# Redesigning a minibinder against nitrogen regulatory protein P-II from Vibrionaceae

Target sequence: MYSKITVIFNPIHIENIEKTLQTSGHWCFTLKEVGGRDHSSSTIDKYQLQTLMQLEAYLPSSKKEALTKALLETLNIGGDEETLIAVCPVEELYINGNKLD

Starting binder sequence: NEVAVESDRLQIVVSYREDGRVRRINVWNRPIPLYTAARQARRIADIARANPFDPDRPPPGPGLPPGLSAETVRQFRETFEANGLPVRFRYARN

The two are predicted to dock like this:
């Protein structure tokens, strides 16, 4: 049984997020830059999508609560930046053509 | 109050609370390498957290934002120049 965790977060947290992933296990993940808009307002940036980070990690469902807690703690350090953490069940997962159970 | 620290390739905006402490950091990368932009934004955030905005402080020079000391502005500039980015400042009251 596998789960997917998606995190949208401010780039200032990249190194701490990577440390959190390392100490919680070496799970498969991708990290990419995305353009986004949150509820923040700024007179300087009102017409542009800001740079956010998107993390996607796949892990055994039995470990999803521990990783979610660690990620929330990691992201609680910044200012009022809004973050998103979504946890979804994975129906089927294939790695290198092999289905994982 | 917001201060933009920016070049053509990277914009970092520091938003301040009424008490002068940092409210949030926004990043627009256009681009430079992702980890370089992230480290620059973190350094700007750390400098801003150590140097609260003072609404009674005049600009330290022409074209520079109010509320920040000359040392704070110099540290922001050095952060960009260390990566070869020419820097400019913008300020918005809010």
């Amino acid at each position: 049984m596998y789960s997917k965790i998606t995190v949208i977060f401010n780039p200032i947290h990249i190194e701490n997020i990577e440390k959190t992933l390392q100490t919680s296990g070496h799970w498969c993940f991708t990290l990419k830059e995305v353009g986004g808009r949150d509820h923040s307002s700024s007179t300087i940036d009102k017409y542009q999508l800001q740079t956010l980070m998107q993390l996607e990690a796949y892990l055994p469902s039995s470990k999803k609560e521990a990783l979610t807690k660690a990620l929330l703690e990691t992201l609680n350090i910044g200012g009022d930046e809004e973050t998103l953490i979504a946890v979804c069940p994975v129906e089927e997962l294939y790695i290198n053509g092999n289905k994982l159970d | 109050n917001e201060v933009a620290v920016e070049s053509d390739r990277l914009q970092i905006v520091v938003s301040y609370r009424e008490d002068g402490r940092v409210r949030r950091i926004n990043v627009w990368n256009r681009p430079i390498p992702l980890y370089t932009a992230a480290r620059q934004a973190r350094r700007i955030a750390d400098i801003a957290r150590a140097n609260p905005f003072d609404p009674d402080r005049p600009p330290p020079g022409p074209g520079l934002p109010p509320g920040l000391s000359a040392e704070t502005v110099r540290q922001f500039r050095e952060t960009f120049e260390a990566n070869g980015l020419p820097v400019r400042f913008r300020y918005a009251r809010n």

All structures and binding changes here are computed predictions, and none has been measured.

## L34N

Q: Does L34N reduce the binder's predicted affinity for the target?

A: Yes, predicted affinity falls sharply, and the starting design stays. L34, in the binder's first helix, rests against target E33 and M53. With asparagine, the model cannot place the binder reliably. A short, polar amide is probably a poor substitute for leucine beside a greasy methionine.

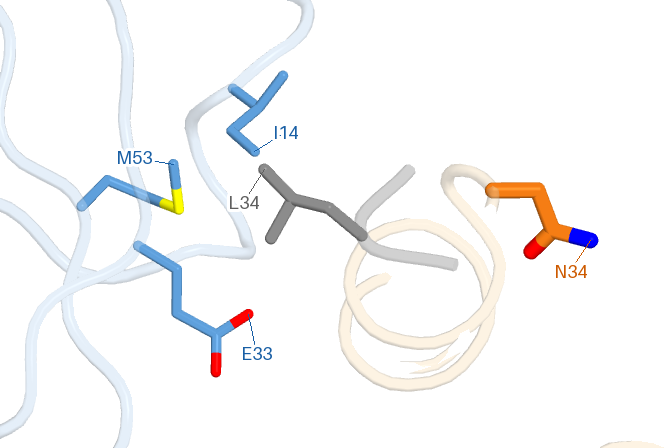
L34N laid onto the earlier design's pose near target I14, E33 and M53, with the old side chain gray, the new one orange and target residues blue. In every panel, a dashed line is a polar contact in that particular model; some don't hold up in repeat predictions, and the text doesn't count them.

## A38G

Q: Is the A38G variant predicted to bind less well than the best design so far?

A: Yes, less well, so it is set aside. A38, a turn further along the same helix, touches target P11, while the glycine variant has no dependable modelled position. Losing the methyl group may leave a gap or loosen the helix in this setting.

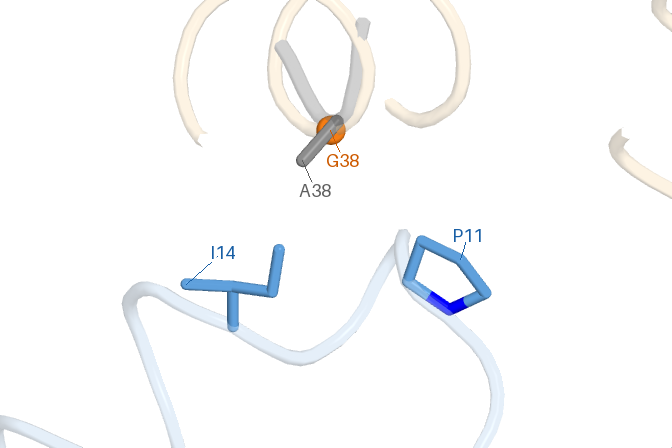
A38G with target P11 and I14.

## L34F/R42M/N94E

Q: Is L34F/R42M/N94E expected to be affinity-enhancing or affinity-reducing?

A: It is expected to be neither, and the starting design remains. In the binder's first helix, F34 keeps leucine's contacts with target E33 and M53 and adds L31 and K32. M42 touches target I12, as arginine did, and also E15. At the binder's tail, N94 grazed target T43, whereas E94 has no lasting partner. Position 34 appears to have room for a larger hydrophobic group, though gains and losses among these changes could cancel.

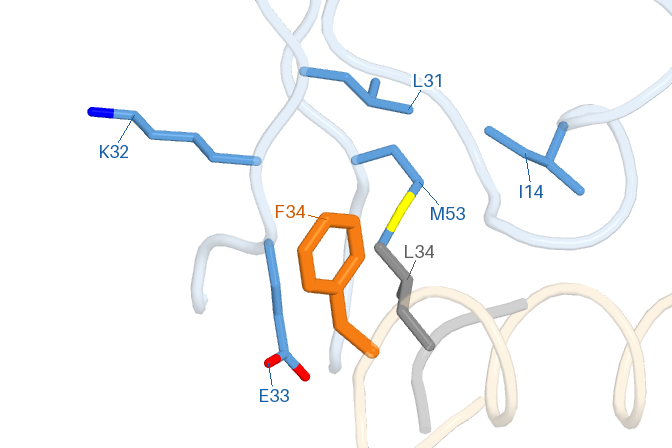
L34F with target I14, L31, K32, E33 and M53.

## V13I

Q: Does the V13I variant hold on to the target more tightly in the model?

A: Seemingly not; its predicted grip loosens, and the change is dropped. V13, on the binder's second strand, lies against target loop residue I44. Isoleucine is only one carbon larger, yet no reliable complex emerges. The space beside I44 may be too snug for it.

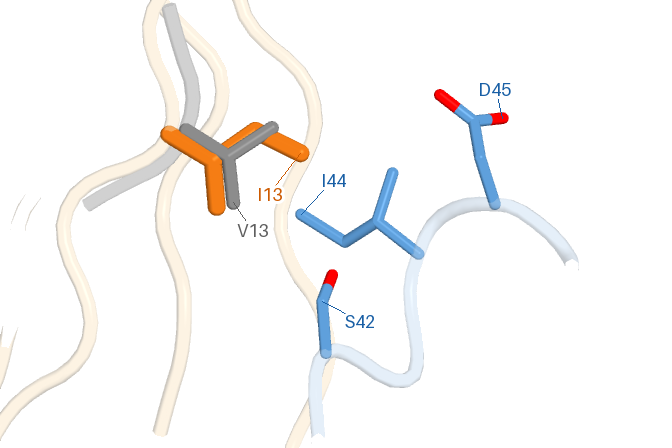
V13I with target S42, I44 and D45.

## R39M

Q: Does R39M lower the computed affinity?

A: Yes, computed affinity drops steeply, so arginine stays. R39, in the binder's first helix, forms a salt bridge with E15 on a target helix. The methionine variant cannot be placed with confidence. Methionine is long but uncharged, which suggests that the positive charge is what matters.

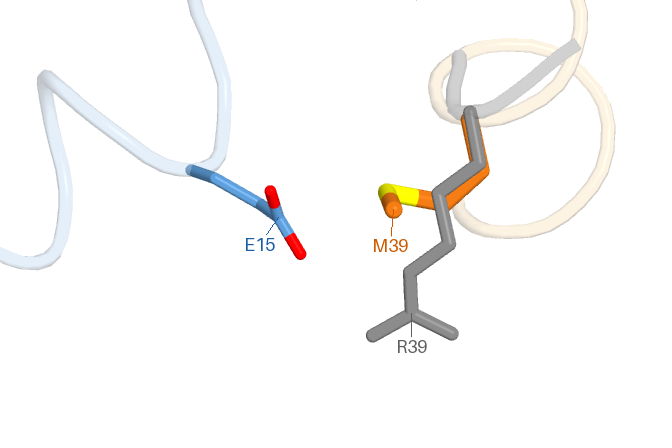
R39M with target E15.

## E2D in the starting design

Q: Is the E2D variant predicted to bind less well than the best design so far?

A: Yes, less well, and it is not kept. E2, on the binder's first strand, hydrogen-bonds to target S42 and the backbone of T43, and lies along S42 and I44. With aspartate, the binder's placement becomes uncertain. The charge is unchanged, so the shorter reach is the likely problem.

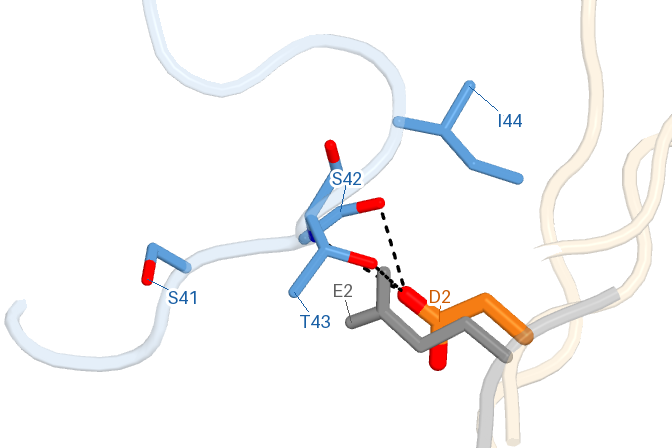
E2D with target S41, S42, T43 and I44.

## L34M/A38G/R49I

Q: Is L34M/A38G/R49I expected to enhance or reduce affinity?

A: It is expected to enhance it, and this becomes the best design so far. All three changes lie in the binder's first helix. M34 keeps the contacts with target E33 and M53 and also reaches I14. G38 only brushes target P11, I12 and I14, where alanine sat against P11. R49 grazed target I12, G78 and G79, while I49 makes no persistent contact.

Elsewhere, binder Y35 gains target L31, while binder A4, R24 and V27 stop nestling against target I44, E81 and T51, respectively. Flexible methionine may fit the hydrophobic patch better, but no change can be credited separately. A38G was unfavorable alone, so either its effect depends on its neighbors or the other changes outweigh it.

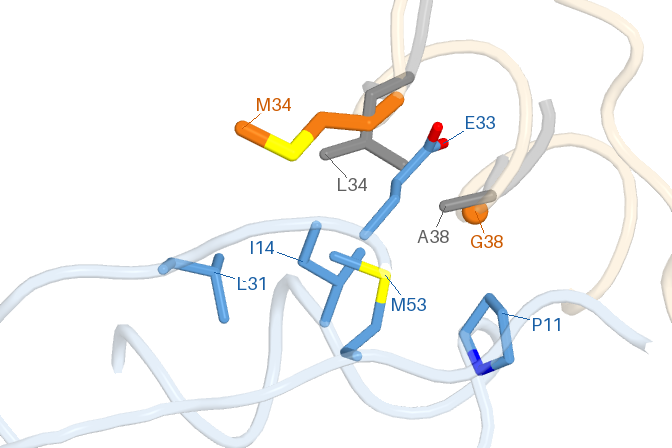
L34M and A38G with target P11, I14, L31, E33 and M53.

## R23A

Q: Does the R23A variant hold the target more tightly in the model?

A: Seemingly not; its predicted grip stays similar, and R23 is retained. In this design, R23 on the binder's third strand only skims target D80, and alanine does the same. The arginine side chain appears to contribute little here, despite the opposite charge nearby.

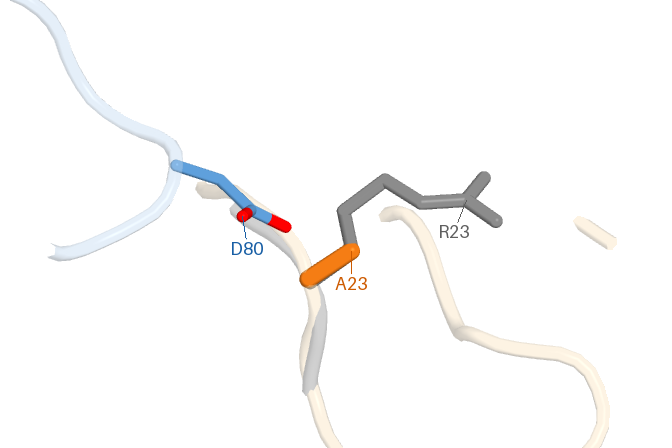
R23A with target D80.

## W28R

Q: Does W28R reduce the binder's predicted affinity?

A: No, predicted affinity increases, and W28R is carried forward. On the binder's third strand, W28 lay against target D45 and Q50 and hydrogen-bonded to the backbone of L49. R28 instead hydrogen-bonds to the backbone of target I44, D45 and Q48, and leans on D45, Q48 and L49.

Arginine's many hydrogen-bond donors probably suit this loop's carbonyl groups, and its charge complements the acidic D45. Binder A4 also regains target I44. The improvement comes even though binder N26 loses its hydrogen bond to target Q50 and binder E6 now sits near the like-charged D45.

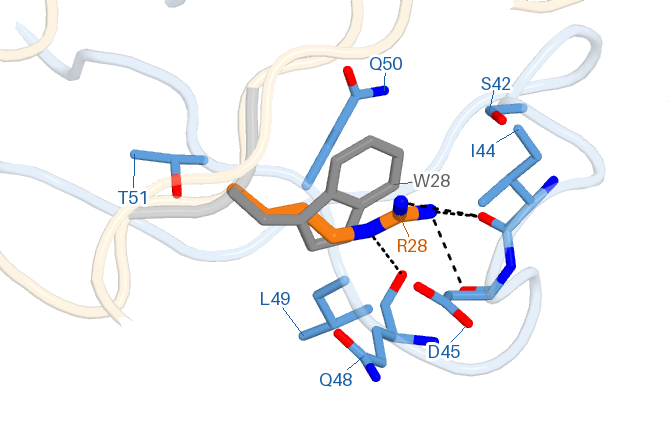
W28R with target S42, I44, D45, Q48, L49, Q50 and T51.

## N26Q/V27T/A92S

Q: Is the N26Q/V27T/A92S variant predicted to bind less well than the best design so far?

A: Yes, far less well, and all three changes are discarded. On the binder's third strand, N26 touches target S42, while V27 touches P11 and pairs its backbone with T51. A92, on the fourth strand, meets target I44. The variant yields no trustworthy arrangement. Placing hydroxyl groups against nonpolar P11 and I44 may be costly, as may lengthening residue 26, but their effects cannot be separated.

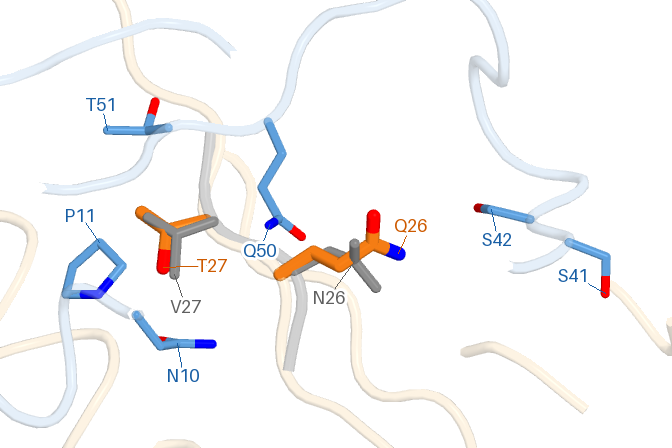
V27T and N26Q with target N10, P11, S41, S42, Q50 and T51.

## V13M

Q: Is V13M expected to be affinity-enhancing or affinity-reducing?

A: It is expected to be reducing, so valine stays. Binder V13 now touches both S42 and I44 in the target loop, and methionine keeps only I44. Together with V13I, this suggests that the site prefers compact valine to larger hydrophobic side chains.

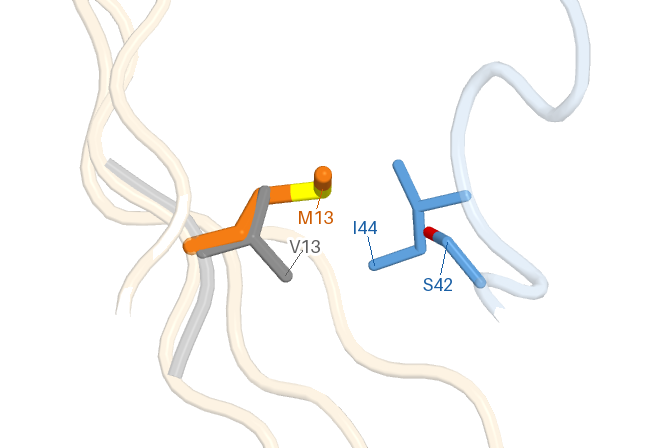
V13M with target S42 and I44.

## E2D in the design carrying R28

Q: Does the E2D variant hold on more tightly in this modelled setting?

A: Seemingly not; its predicted grip loosens again, and E2 remains. Binder E2 hydrogen-bonds to target S42, T43 and the backbone of T43 and I44. Aspartate still lies along S42 and I44 and keeps the bonds to T43, but loses those to S42 and the I44 backbone. Binder M34 also loses target I14. The missing bonds support the idea that glutamate's extra length is needed to span this loop.

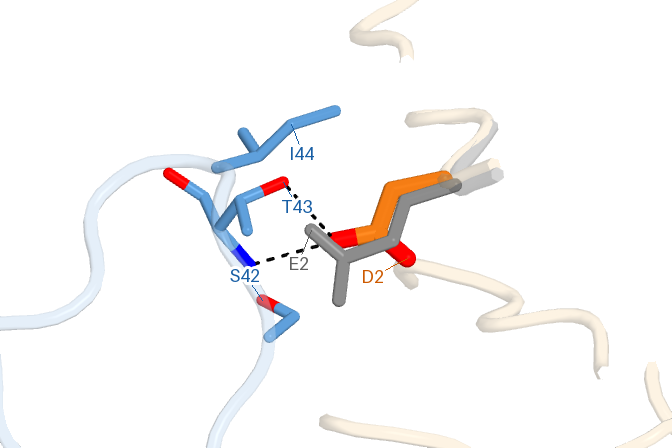
E2D with target S42, T43 and I44.

## R90Q

Q: Does R90Q lower the binder's computed affinity?

A: Yes, computed affinity decreases greatly, and the change is rejected. R90, on the binder's fourth strand, forms a salt bridge with target D45. Glutamine touches target I44 instead, and binder V13 loses its own contact with I44. A shorter, neutral side chain apparently cannot replace the charge pair.

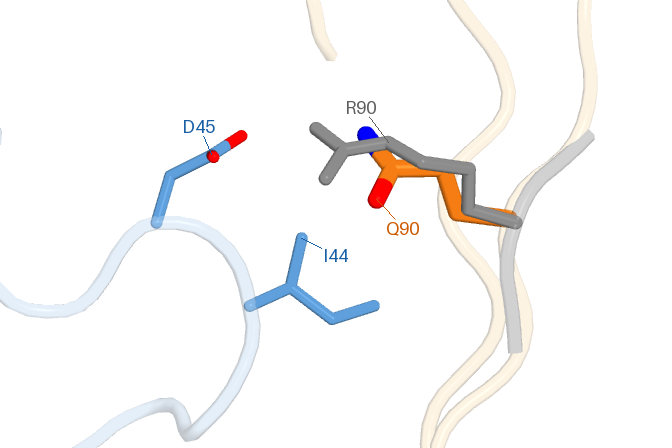
R90Q with target I44 and D45.

## R90Y

Q: Is the R90Y variant predicted to bind less well than the best design so far?

A: Yes, much less well, so R90 stays. Tyrosine also gives up the salt bridge to target D45 and makes only glancing contact with I44. Since two very different neutral residues both fare badly, the positive charge is probably what this position supplies.

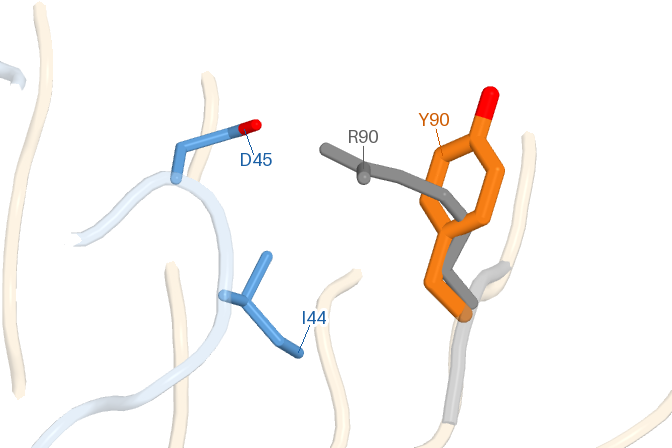
R90Y with target I44 and D45.

## M34R

Q: Is M34R expected to enhance or reduce affinity?

A: It is expected to reduce it severely, and methionine is kept. Binder M34 sits among target I14, L31, E33 and M53. With arginine, the model finds no convincing way to seat the binder. Although E33 offers an opposite charge, the rest of the patch is hydrophobic. As with L34N, burying a polar group there is the likely cost.

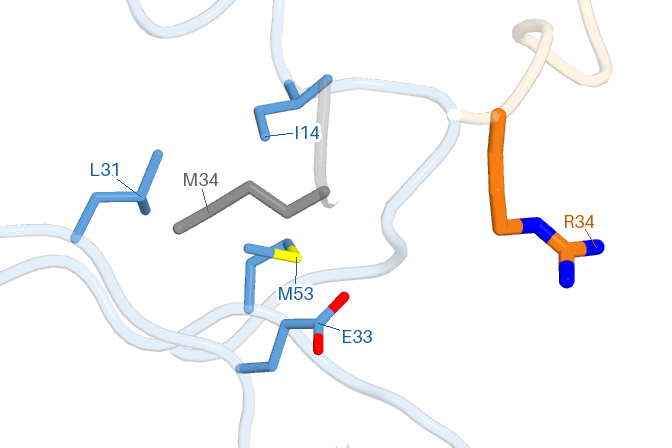
M34R laid onto the earlier design's pose near target I14, L31, E33 and M53.

## P31G

Q: Does the P31G variant hold on to the target more tightly in the model?

A: Seemingly yes; its predicted grip tightens, and it becomes the best design so far. Binder residue 31 lies in the loop between the third strand and the first helix. Neither proline nor glycine keeps up any contact with the target, so the contacts do not explain the gain. A more flexible loop might let the strand and helix settle better.

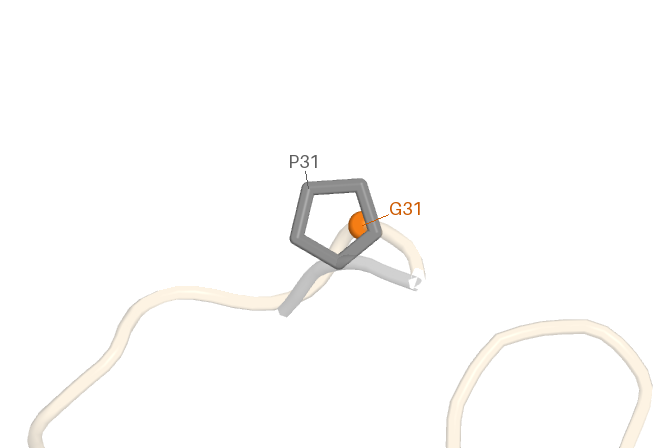
P31G, with no target residue close enough to be drawn.

## A4S/R23F/R42Q

Q: Does A4S/R23F/R42Q reduce the predicted affinity?

A: Yes, predicted affinity decreases, and none of these changes is kept. S4, on the binder's first strand, still touches target I44, and Q42, in its first helix, still touches I12. In the best design so far, binder R23 makes a salt bridge and a backbone hydrogen bond with target D80. F23 merely rests against it.

Elsewhere, binder N26 and V27 gain hydrogen bonds to target S42 and T51, respectively. Binder R28 loses its bond to the target's Q48 backbone, and M34 loses target I14. The lost D80 interactions may contribute, but R23A was neutral earlier, and no single change can be blamed.

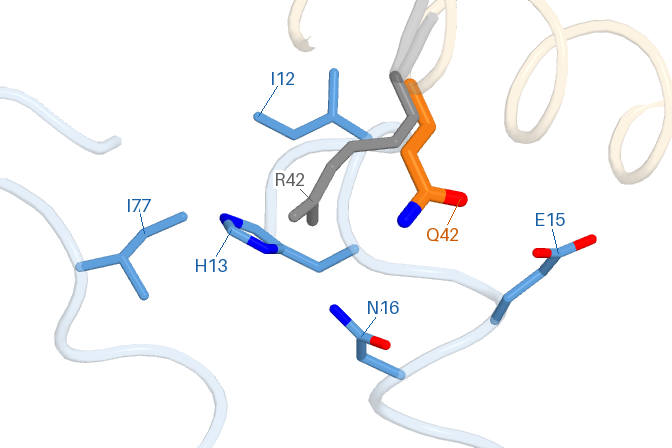
R42Q with target I12, H13, E15, N16 and I77.

## N26L

Q: Is the N26L variant predicted to bind less well than the best design so far?

A: No, about as well, and N26 is retained. Both side chains lie against target Q50 from the binder's third strand. Binder R28 gains contact with target L49, and binder R30 gains a salt bridge with D45, without a net benefit. Position 26 does not appear to need its amide group.

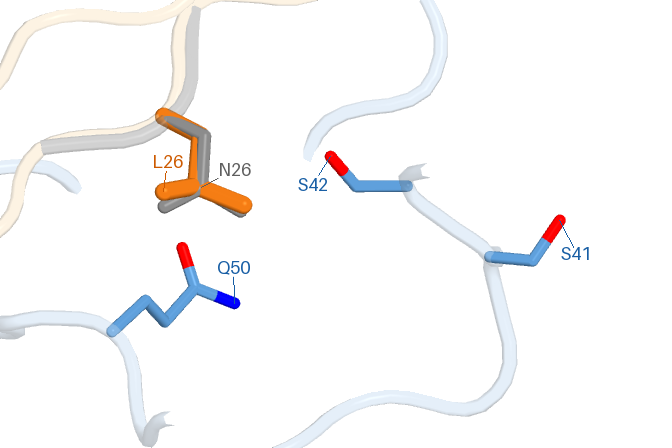
N26L with target S41, S42 and Q50.

## The resulting design

The best design overall carries W28R/P31G/L34M/A38G/R49I. It is predicted to bind far better than the starting design, and its interface is modelled with confidence.

Final binder sequence: NEVAVESDRLQIVVSYREDGRVRRINVRNRGIPMYTAGRQARRIADIAIANPFDPDRPPPGPGLPPGLSAETVRQFRETFEANGLPVRFRYARN

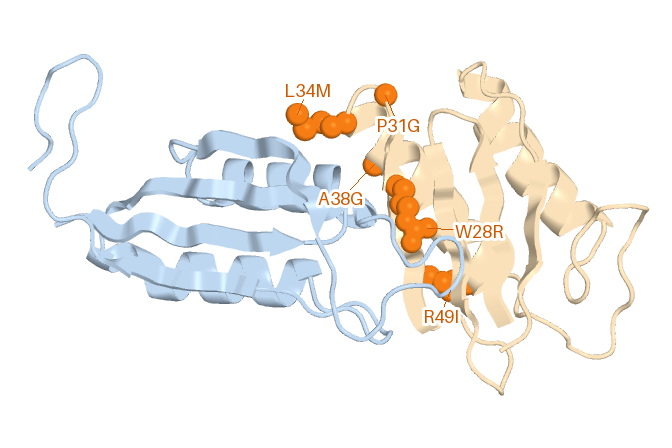
The whole final complex, with the target pale blue, the binder pale orange and the side chains that differ from the start as orange spheres.

## What this target wants from a binder

The predictions favor a binder that grips the target loop from S42 to Q48 with long, polar side chains: glutamate at binder position 2 and arginine at 28 and 90. Around target I44, they favor compact valine at 13, alongside the alanines at 4 and 92. The binder's third strand adds backbone hydrogen bonds, from R23 to target D80, I25 to N10 and V27 to T51, while the side chains at 23 and 26 show some tolerance.

On the binder's first helix, the predictions favor arginine at 39, facing target E15, and a hydrophobic residue such as methionine at 34, facing target I14, L31, E33 and M53. Glycine is favored over proline in the preceding loop at 31, whereas glycine at 38 fares well only alongside other changes.

They argue against polar or charged residues at 34, neutral replacements at 39 or 90, a shorter acid at 2 and extra bulk at 13.